Biochemist: The target is a universal stress protein from Neptuniibacter: MFKKVLVPIDLQDPAGAKRSLTTVAEYSSDDVELHLMSVLPGYQMPMVASYFPKEAVAKALSAMKQELKTLAGNILGDREFSVEVCEGKAHQAIVKHAGEIGADLIIIGAQKHGAVEKMMLGTVTAKVTERAKCSVLVLKS

The starting nanobody, numbered sequentially rather than by an antibody scheme, is: QVQLVESGGGLVQVGGSLRLSCVVSGSSFRLHDIGWYRQAPGKRREMVADITYNGNTDYAGSVKGRFTISRDNAKKTSYLQMNNVKPEDTGVYYCRLDRAYDYWGQGTQVTVSS

Folding the sequences together gives this model.
């Protein structure tokens, strides 16, 4: 049985975040550790990175952490969870953090394509499924 | 009910050392960041040190190199080791548990005398 679950949350998709958090709360008992994370897209080129003040990146990460805490707290109530925010490529950050916490399950939502019935797997979900060293549960609904 | 209890405060001479403890109950503790703040008379409460659930630490510039934060998840306790204390370190020290919203202890007084 899974004991440490990592749930990456896309703060740009609050409806998807709500569905994922609601499902995780119903799926897992209180003795399962919930670990939530969000990723700030990082800078890939040194020249772009030199234009951004270090303080601005730190402020953005702090704001994301607070936003994730608030969103998850409103949905999960008294259920305890950890929060991590990372800078970088989403799939790499997710796989790295799963390893760091010893996650035995990653739960990721699939992208819903409007009123069209097709469920689309995003690039992040596909790469996490390929690269993760633990089980990955893709939520399709 | 989440409760935080600080202890270890008291009178310490300039240049001396003091170790504060914060015991947390009613929480998993190890899932959460924990920090120490202080408030001098007439001043705002300011961050002193923080340690994440993964063990990463951060310090206010005024205490860096002199104070060390640690945690013991088995005892649900955070420690603040205060070395080479200065008069400006005088104040009430509070621990903070970072959950969906913050939980605070009642504080412990540290007084640095010459």
């Amino acid at each position: 049985m899974f004991k440490k679950v990592l749930v990456p949350i896309d703060l740009q998709d609050p409806a998807g975040a709500k569905r994922s958090l609601t499902t995780v709360a119903e799926y897992s008992s209180d003795d399962v550790e919930l670990h939530l994370m969000s990723v700030l897209p990082g800078y890939q080129m040194p020249m772009v990175a030199s234009y951004f003040p270090k303080e601005a990146v730190a402020k953005a990460l702090s704001a994301m952490k607070q936003e994730l805490k608030t969103l998850a707290g409103n949905i999960l109530g008294d259920r305890e969870f950890s929060v991590e925010v990372c800078e970088g490529k989403a799939h790499q950050a997710i796989v790295k953090h799963a390893g760091e916490i010893g996650a035995d399950l990653i739960i990721i939502g699939a992208q819903k394509h409007g009123a069209v019935e097709k469920m689309m797997l995003g690039t992040v979900t596909a790469k996490v499924t390929e690269r993760a060293k633990c089980s990955v549960l893709v939520l399709k609904s | 009910q989440v409760q935080l209890v600080e202890s270890g405060g008291g009178l310490v001479q300039v240049g001396g050392s003091l170790r504060l403890s914060c015991v947390v109950s009613g929480s998993s503790f190890r899932l959460h960041d924990i920090g120490w703040y202080r408030q001098a008379p007439g001043k705002r409460r300011e961050m002193v040190a923080d340690i994440t659930y993964n063990g990463n630490t951060d310090y206010a510039g005024s205490v860096k190199g002199r104070f060390t934060i640690s945690r013991d998840n088995a005892k649900k306790t955070s420690y603040l080791q205060m070395n080479n204390v200065k008069p400006e370190d005088t104040g009430v020290y509070y621990c903070r548990l970072d959950r969906a919203y913050d939980y605070w202890g009642q504080g412990t007084q540290v007084t640095v005398s010459s």

Structural biologist: All the structures and binding effects here come from computation, not measurement.

Biochemist: What does L31V+D33Y do to the nanobody?

Structural biologist: Predicted binding is greatly reduced. In CDR1, L31 rests against the target's E33, E80 and F81, while the binder's D33 forms a salt bridge with target K65. Valine is shorter and tyrosine lacks the charge, so either could be costly, but the mutant has no reliable pose to inspect.

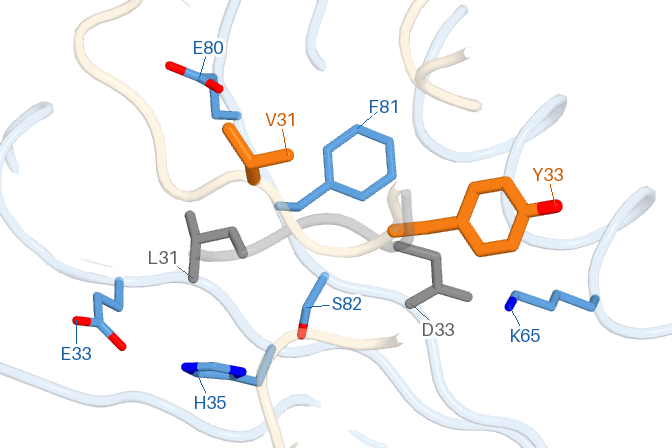
L31V+D33Y laid onto the parent's pose near target E33, K65, E80 and F81, with old side chains gray, new ones orange and target residues blue. In every panel, a dashed line is a polar contact in that particular model; the discussion ignores those that don't recur across predictions.

Biochemist: And Y53S+D102S?

Structural biologist: This mutant is a much poorer predicted binder. Y53, in CDR2, lies against target S82 and I101 and hydrogen-bonds to H97, whereas D102 in CDR3 only grazes target K69. Losing the ring is the likelier cause, though the mutations come together and the model cannot place the mutant dependably.

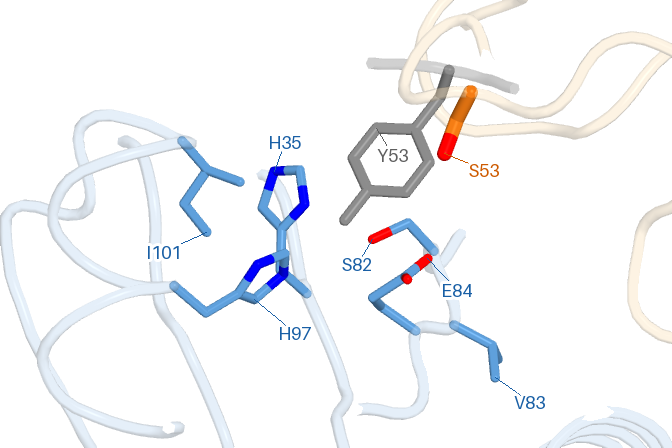
Y53S with target S82, H97 and I101.

Biochemist: What about S28K, in CDR1?

Structural biologist: Predicted binding is improved. S28 hydrogen-bonds to target E80 through both backbone and side chain. Lysine keeps the backbone bond, lies along E80 and reaches the backbone of target D30 with a new hydrogen bond. A long, positive side chain probably suits these acidic loops. This becomes the parent sequence.

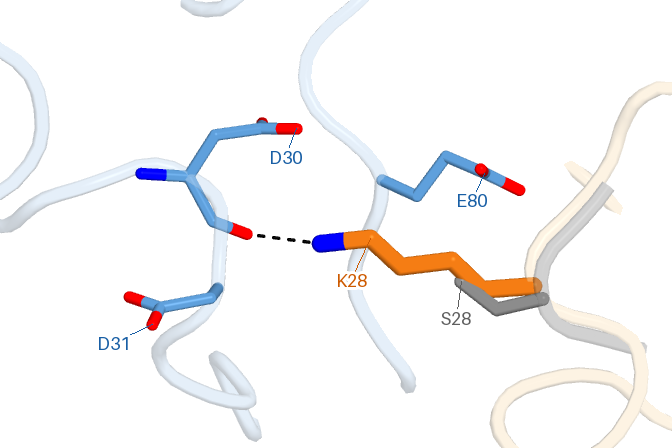
S28K with target D30, D31 and E80.

Biochemist: How does H32Y compare with that?

Structural biologist: It is predicted to bind worse. H32 in CDR1 hydrogen-bonds to target E80, and tyrosine keeps such a bond while adding close contact with the same residue. The contacts don't explain the decline.

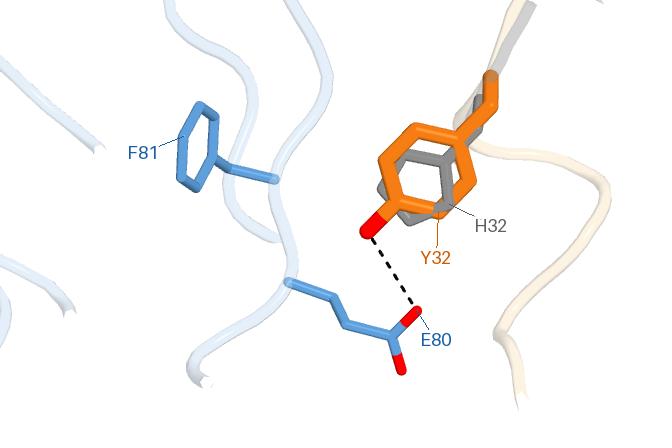
H32Y with target E80 and F81.

Biochemist: What happens with L31K+R99E?

Structural biologist: It scores far below the parent sequence in predicted binding. R99 in CDR3 forms a salt bridge with target E80, and its backbone hydrogen-bonds to K69. Glutamate would face E80 with a like charge, while lysine would put a charge where L31 meets target F81. Both are plausible problems, but no trustworthy pose emerges.

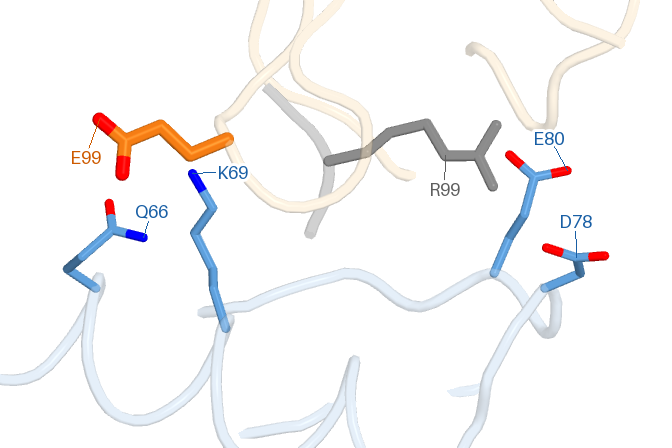
R99E laid onto the parent's pose, with target K69, D78 and E80.

Biochemist: And R30K+A100V?

Structural biologist: The pair is a better predicted binder. In CDR1, K30 keeps the salt bridge to target E33 and fits against it, without arginine's closeness to the positive target K4. In CDR3, A100 only brushes target K69, G73 and F81, whereas the larger valine settles against G73 and F81. Less repulsion or a snugger hydrophobic fit could each contribute. Both mutations join the parent sequence.

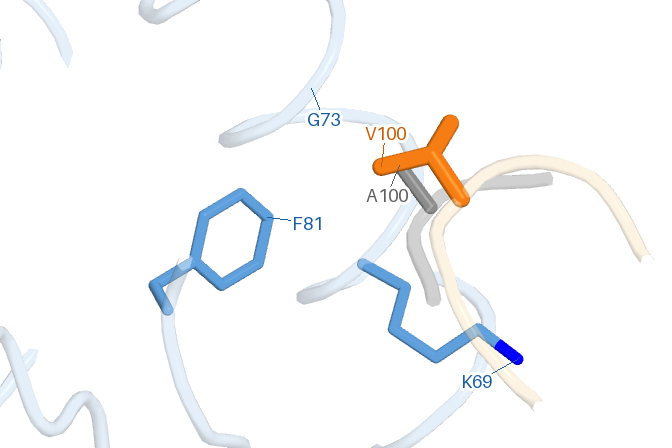
A100V with target K69, G73 and F81.

Biochemist: What does H32Y+Y53W give?

Structural biologist: Predicted binding is sharply reduced. Y32 again bonds to and leans on target E80. Y53 contacts target S82 and H97, while tryptophan spreads across H35, S82, H97 and I101 and hydrogen-bonds to E84 and the V83 backbone. Those richer contacts don't account for the result. H32Y is unfavorable alone, so we can't simply blame tryptophan.

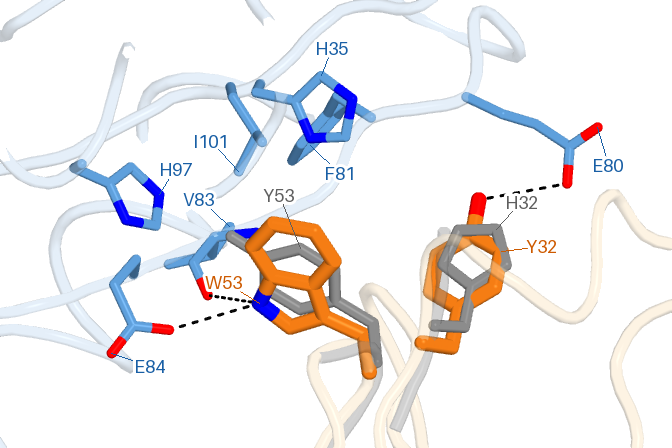
H32Y+Y53W with target H35, E80, V83, E84, H97 and I101.

Biochemist: How about L31Y+Y53F?

Structural biologist: It is predicted to bind far worse. Y31 touches the same target residues as leucine: E33, E80, F81 and S82. F53 meets S82 and I101 but has no hydroxyl to bond with H97. Elsewhere, the binder's V100 loses contact with target G73, and its R96 moves away from the like-charged K69. The lost bond or a shift in CDR3 may matter, but neither mutation is isolated.

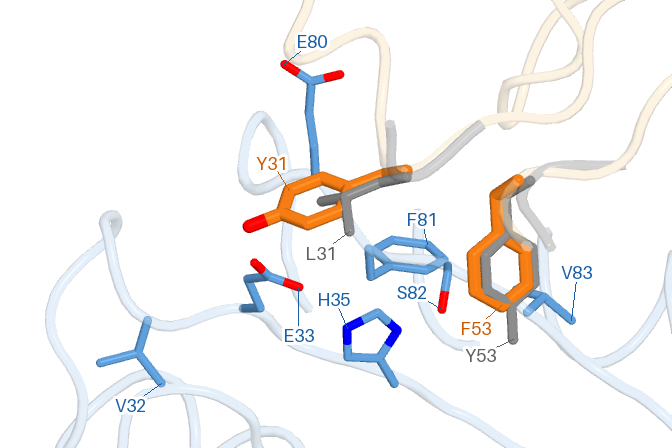
L31Y+Y53F with target E33, H35, E80, F81 and S82.

Biochemist: And T52A+Y53D, both in CDR2?

Structural biologist: That one is a poorer predicted binder. Position 52 has no stable target contact with either side chain. Aspartate gives up tyrosine's contacts with target S82 and H97 and puts a negative charge near E84, while the binder's K30 now approaches target K4. Trading an aromatic contact for repulsion is a reasonable explanation.

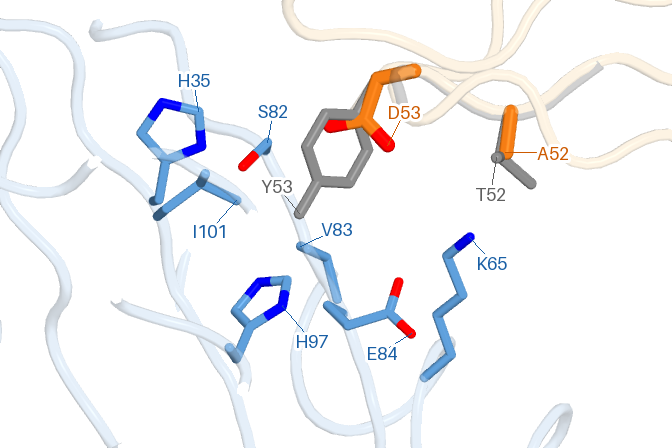
T52A+Y53D with target S82, E84 and H97.

Biochemist: What does N54R do?

Structural biologist: Predicted binding is greatly reduced. N54 in CDR2 hardly reaches target E84 and H97, while arginine forms salt bridges with E84 and E100. The binder's L31 and Y53 also gain hydrogen bonds, to E80 and S82 respectively. However, S27 and the K28 backbone lose their bonds to E80, and K30 no longer rests against target E33. The new bridges may come at the expense of CDR1's fit.

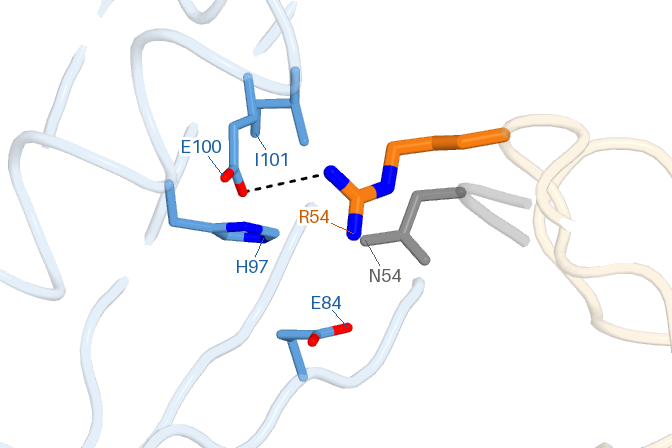
N54R with target E84, H97 and E100.

Biochemist: And Y53W+N54R?

Structural biologist: This mutant scores above the parent sequence in predicted binding. W53 covers target H35, S82, H97 and I101, a wider patch than tyrosine does, and hydrogen-bonds to the V83 backbone. R54 lies against H97 and E100, forming a salt bridge with E100 but not E84. Adding tryptophan thus reverses the result of N54R alone, perhaps by seating CDR2 so that arginine fits without disturbing CDR1. The parent sequence takes both mutations.

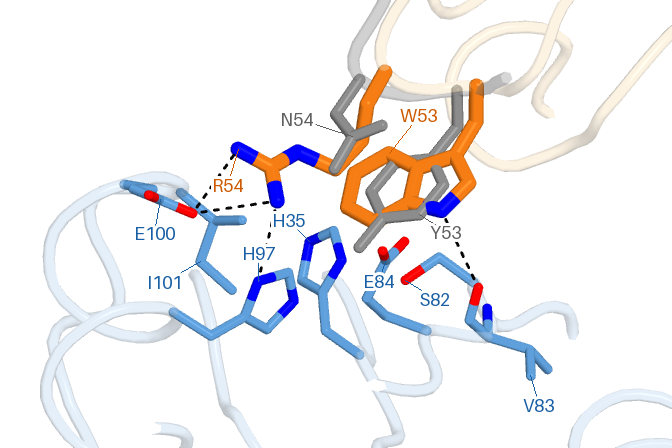
Y53W+N54R with target H35, S82, V83, H97, E100 and I101.

Biochemist: What about the reversions W53Y+V100A?

Structural biologist: The mutant is predicted to bind much worse. Of tryptophan's partners on the target, tyrosine keeps only S82. Alanine merely skims Q66, K69, G73 and F81, where valine sits firmly against the latter two. Both losses may count, and tyrosine beside R54 is also the pairing that fares badly in N54R.

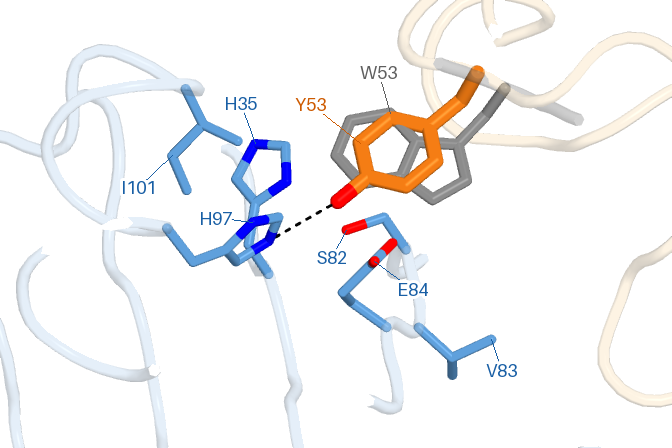
W53Y with target H35, S82, V83, H97 and I101.

Biochemist: How does S27F+R54L fare?

Structural biologist: It is a far poorer predicted binder. S27 in CDR1 hydrogen-bonds to target E80, and R54 pairs with target E100. Hydrophobic side chains can supply neither interaction, which may be the reason, though the mutant's pose is too uncertain to say.

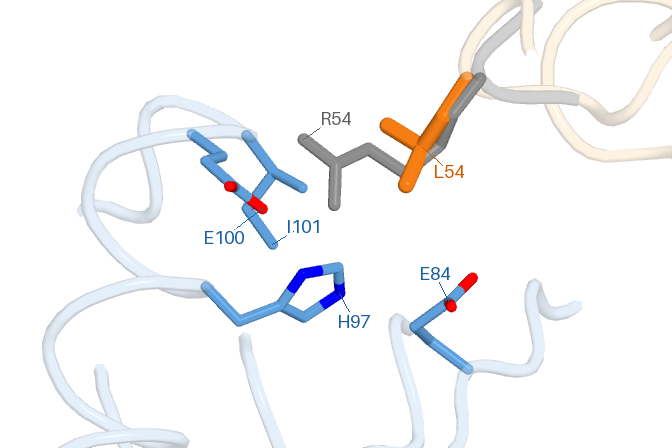
R54L with target E84, H97, E100 and I101.

Biochemist: And S27R?

Structural biologist: Predicted binding is strongly reduced. Serine's hydrogen bond to target E80 disappears, arginine finds no lasting partner, and the binder's R99 no longer lies snugly against E80. Despite the acidic surroundings, this position seems to need a small hydrogen-bond donor more than a positive charge.

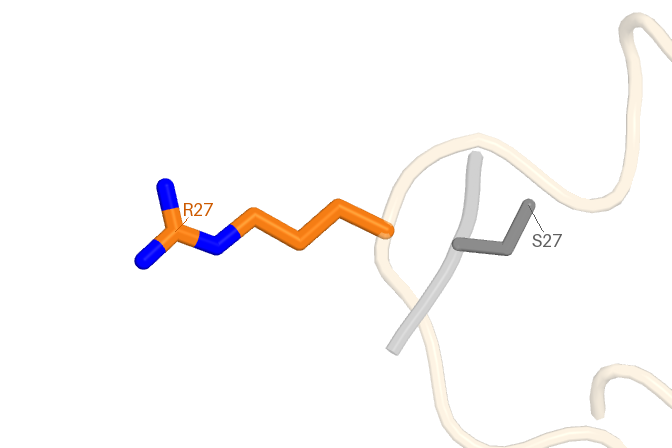
S27R with the parent laid onto the mutant's pose, and no target residue near enough to draw.

Biochemist: What happens with D33L+T52I?

Structural biologist: It scores well below the parent sequence in predicted binding, a large drop, and the model finds no convincing pose. Leucine cannot form D33's salt bridge with target K65, while T52 has no regular target contact to lose. As with L31V+D33Y, the missing bridge is a suspect, but a second mutation clouds the inference.

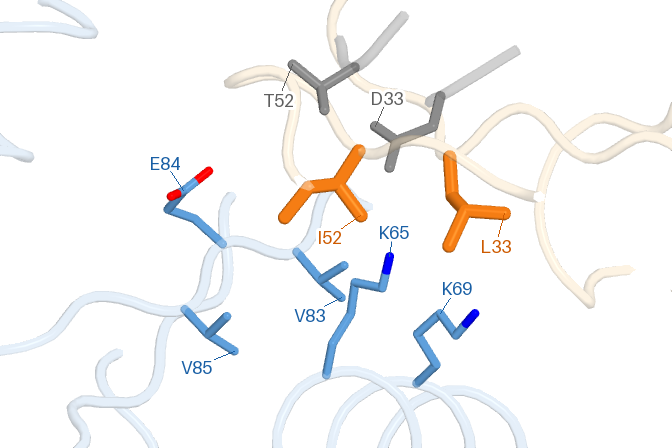
D33L+T52I with target K65, K69, V83, E84 and V85.

Biochemist: Which design is best overall?

Structural biologist: The one carrying S28K+R30K+Y53W+N54R+A100V, which has a confidently modelled interface and is predicted to bind far better than the start: QVQLVESGGGLVQVGGSLRLSCVVSGSKFKLHDIGWYRQAPGKRREMVADITWRGNTDYAGSVKGRFTISRDNAKKTSYLQMNNVKPEDTGVYYCRLDRVYDYWGQGTQVTVSS

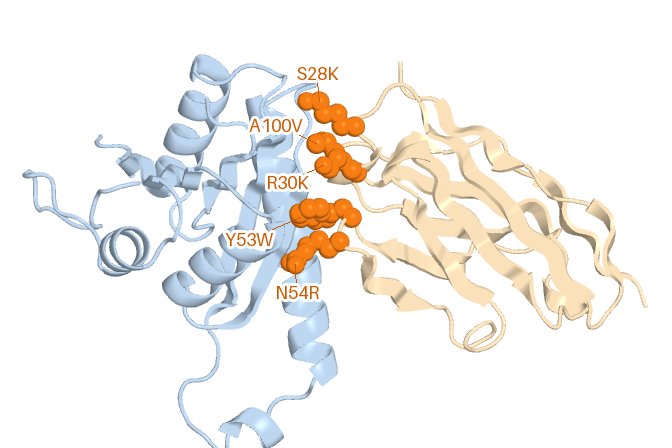
The final complex, with the target pale blue, the binder pale orange and side chains that differ from the start as orange spheres.

Biochemist: So what does this target want from a binder?

Structural biologist: The predictions favor a cluster of partners around target E80: a small serine at binder position 27, lysine at 28, histidine at 32 and arginine at 99. Charges pair up nearby, with the binder's K30 meeting target E33, and its D33 and D98 meeting K65 and K69. Leucine at 31 and valine at 100 provide hydrophobic contact with target F81. In CDR2, the favored combination is tryptophan at 53, across the target's H35, S82, H97 and I101, with arginine at 54 reaching E100.

The predictions argue against arginine at 27, tyrosine at 32, and arginine at 54 beside tyrosine at 53. Less certainly, since the evidence comes from double mutants, they disfavor a small or acidic residue at 53, replacing L31, and removing the charges at 33 and 54 or reversing that at 99. Extra contacts alone don't guarantee better predicted binding, especially when the bonds around E80 suffer.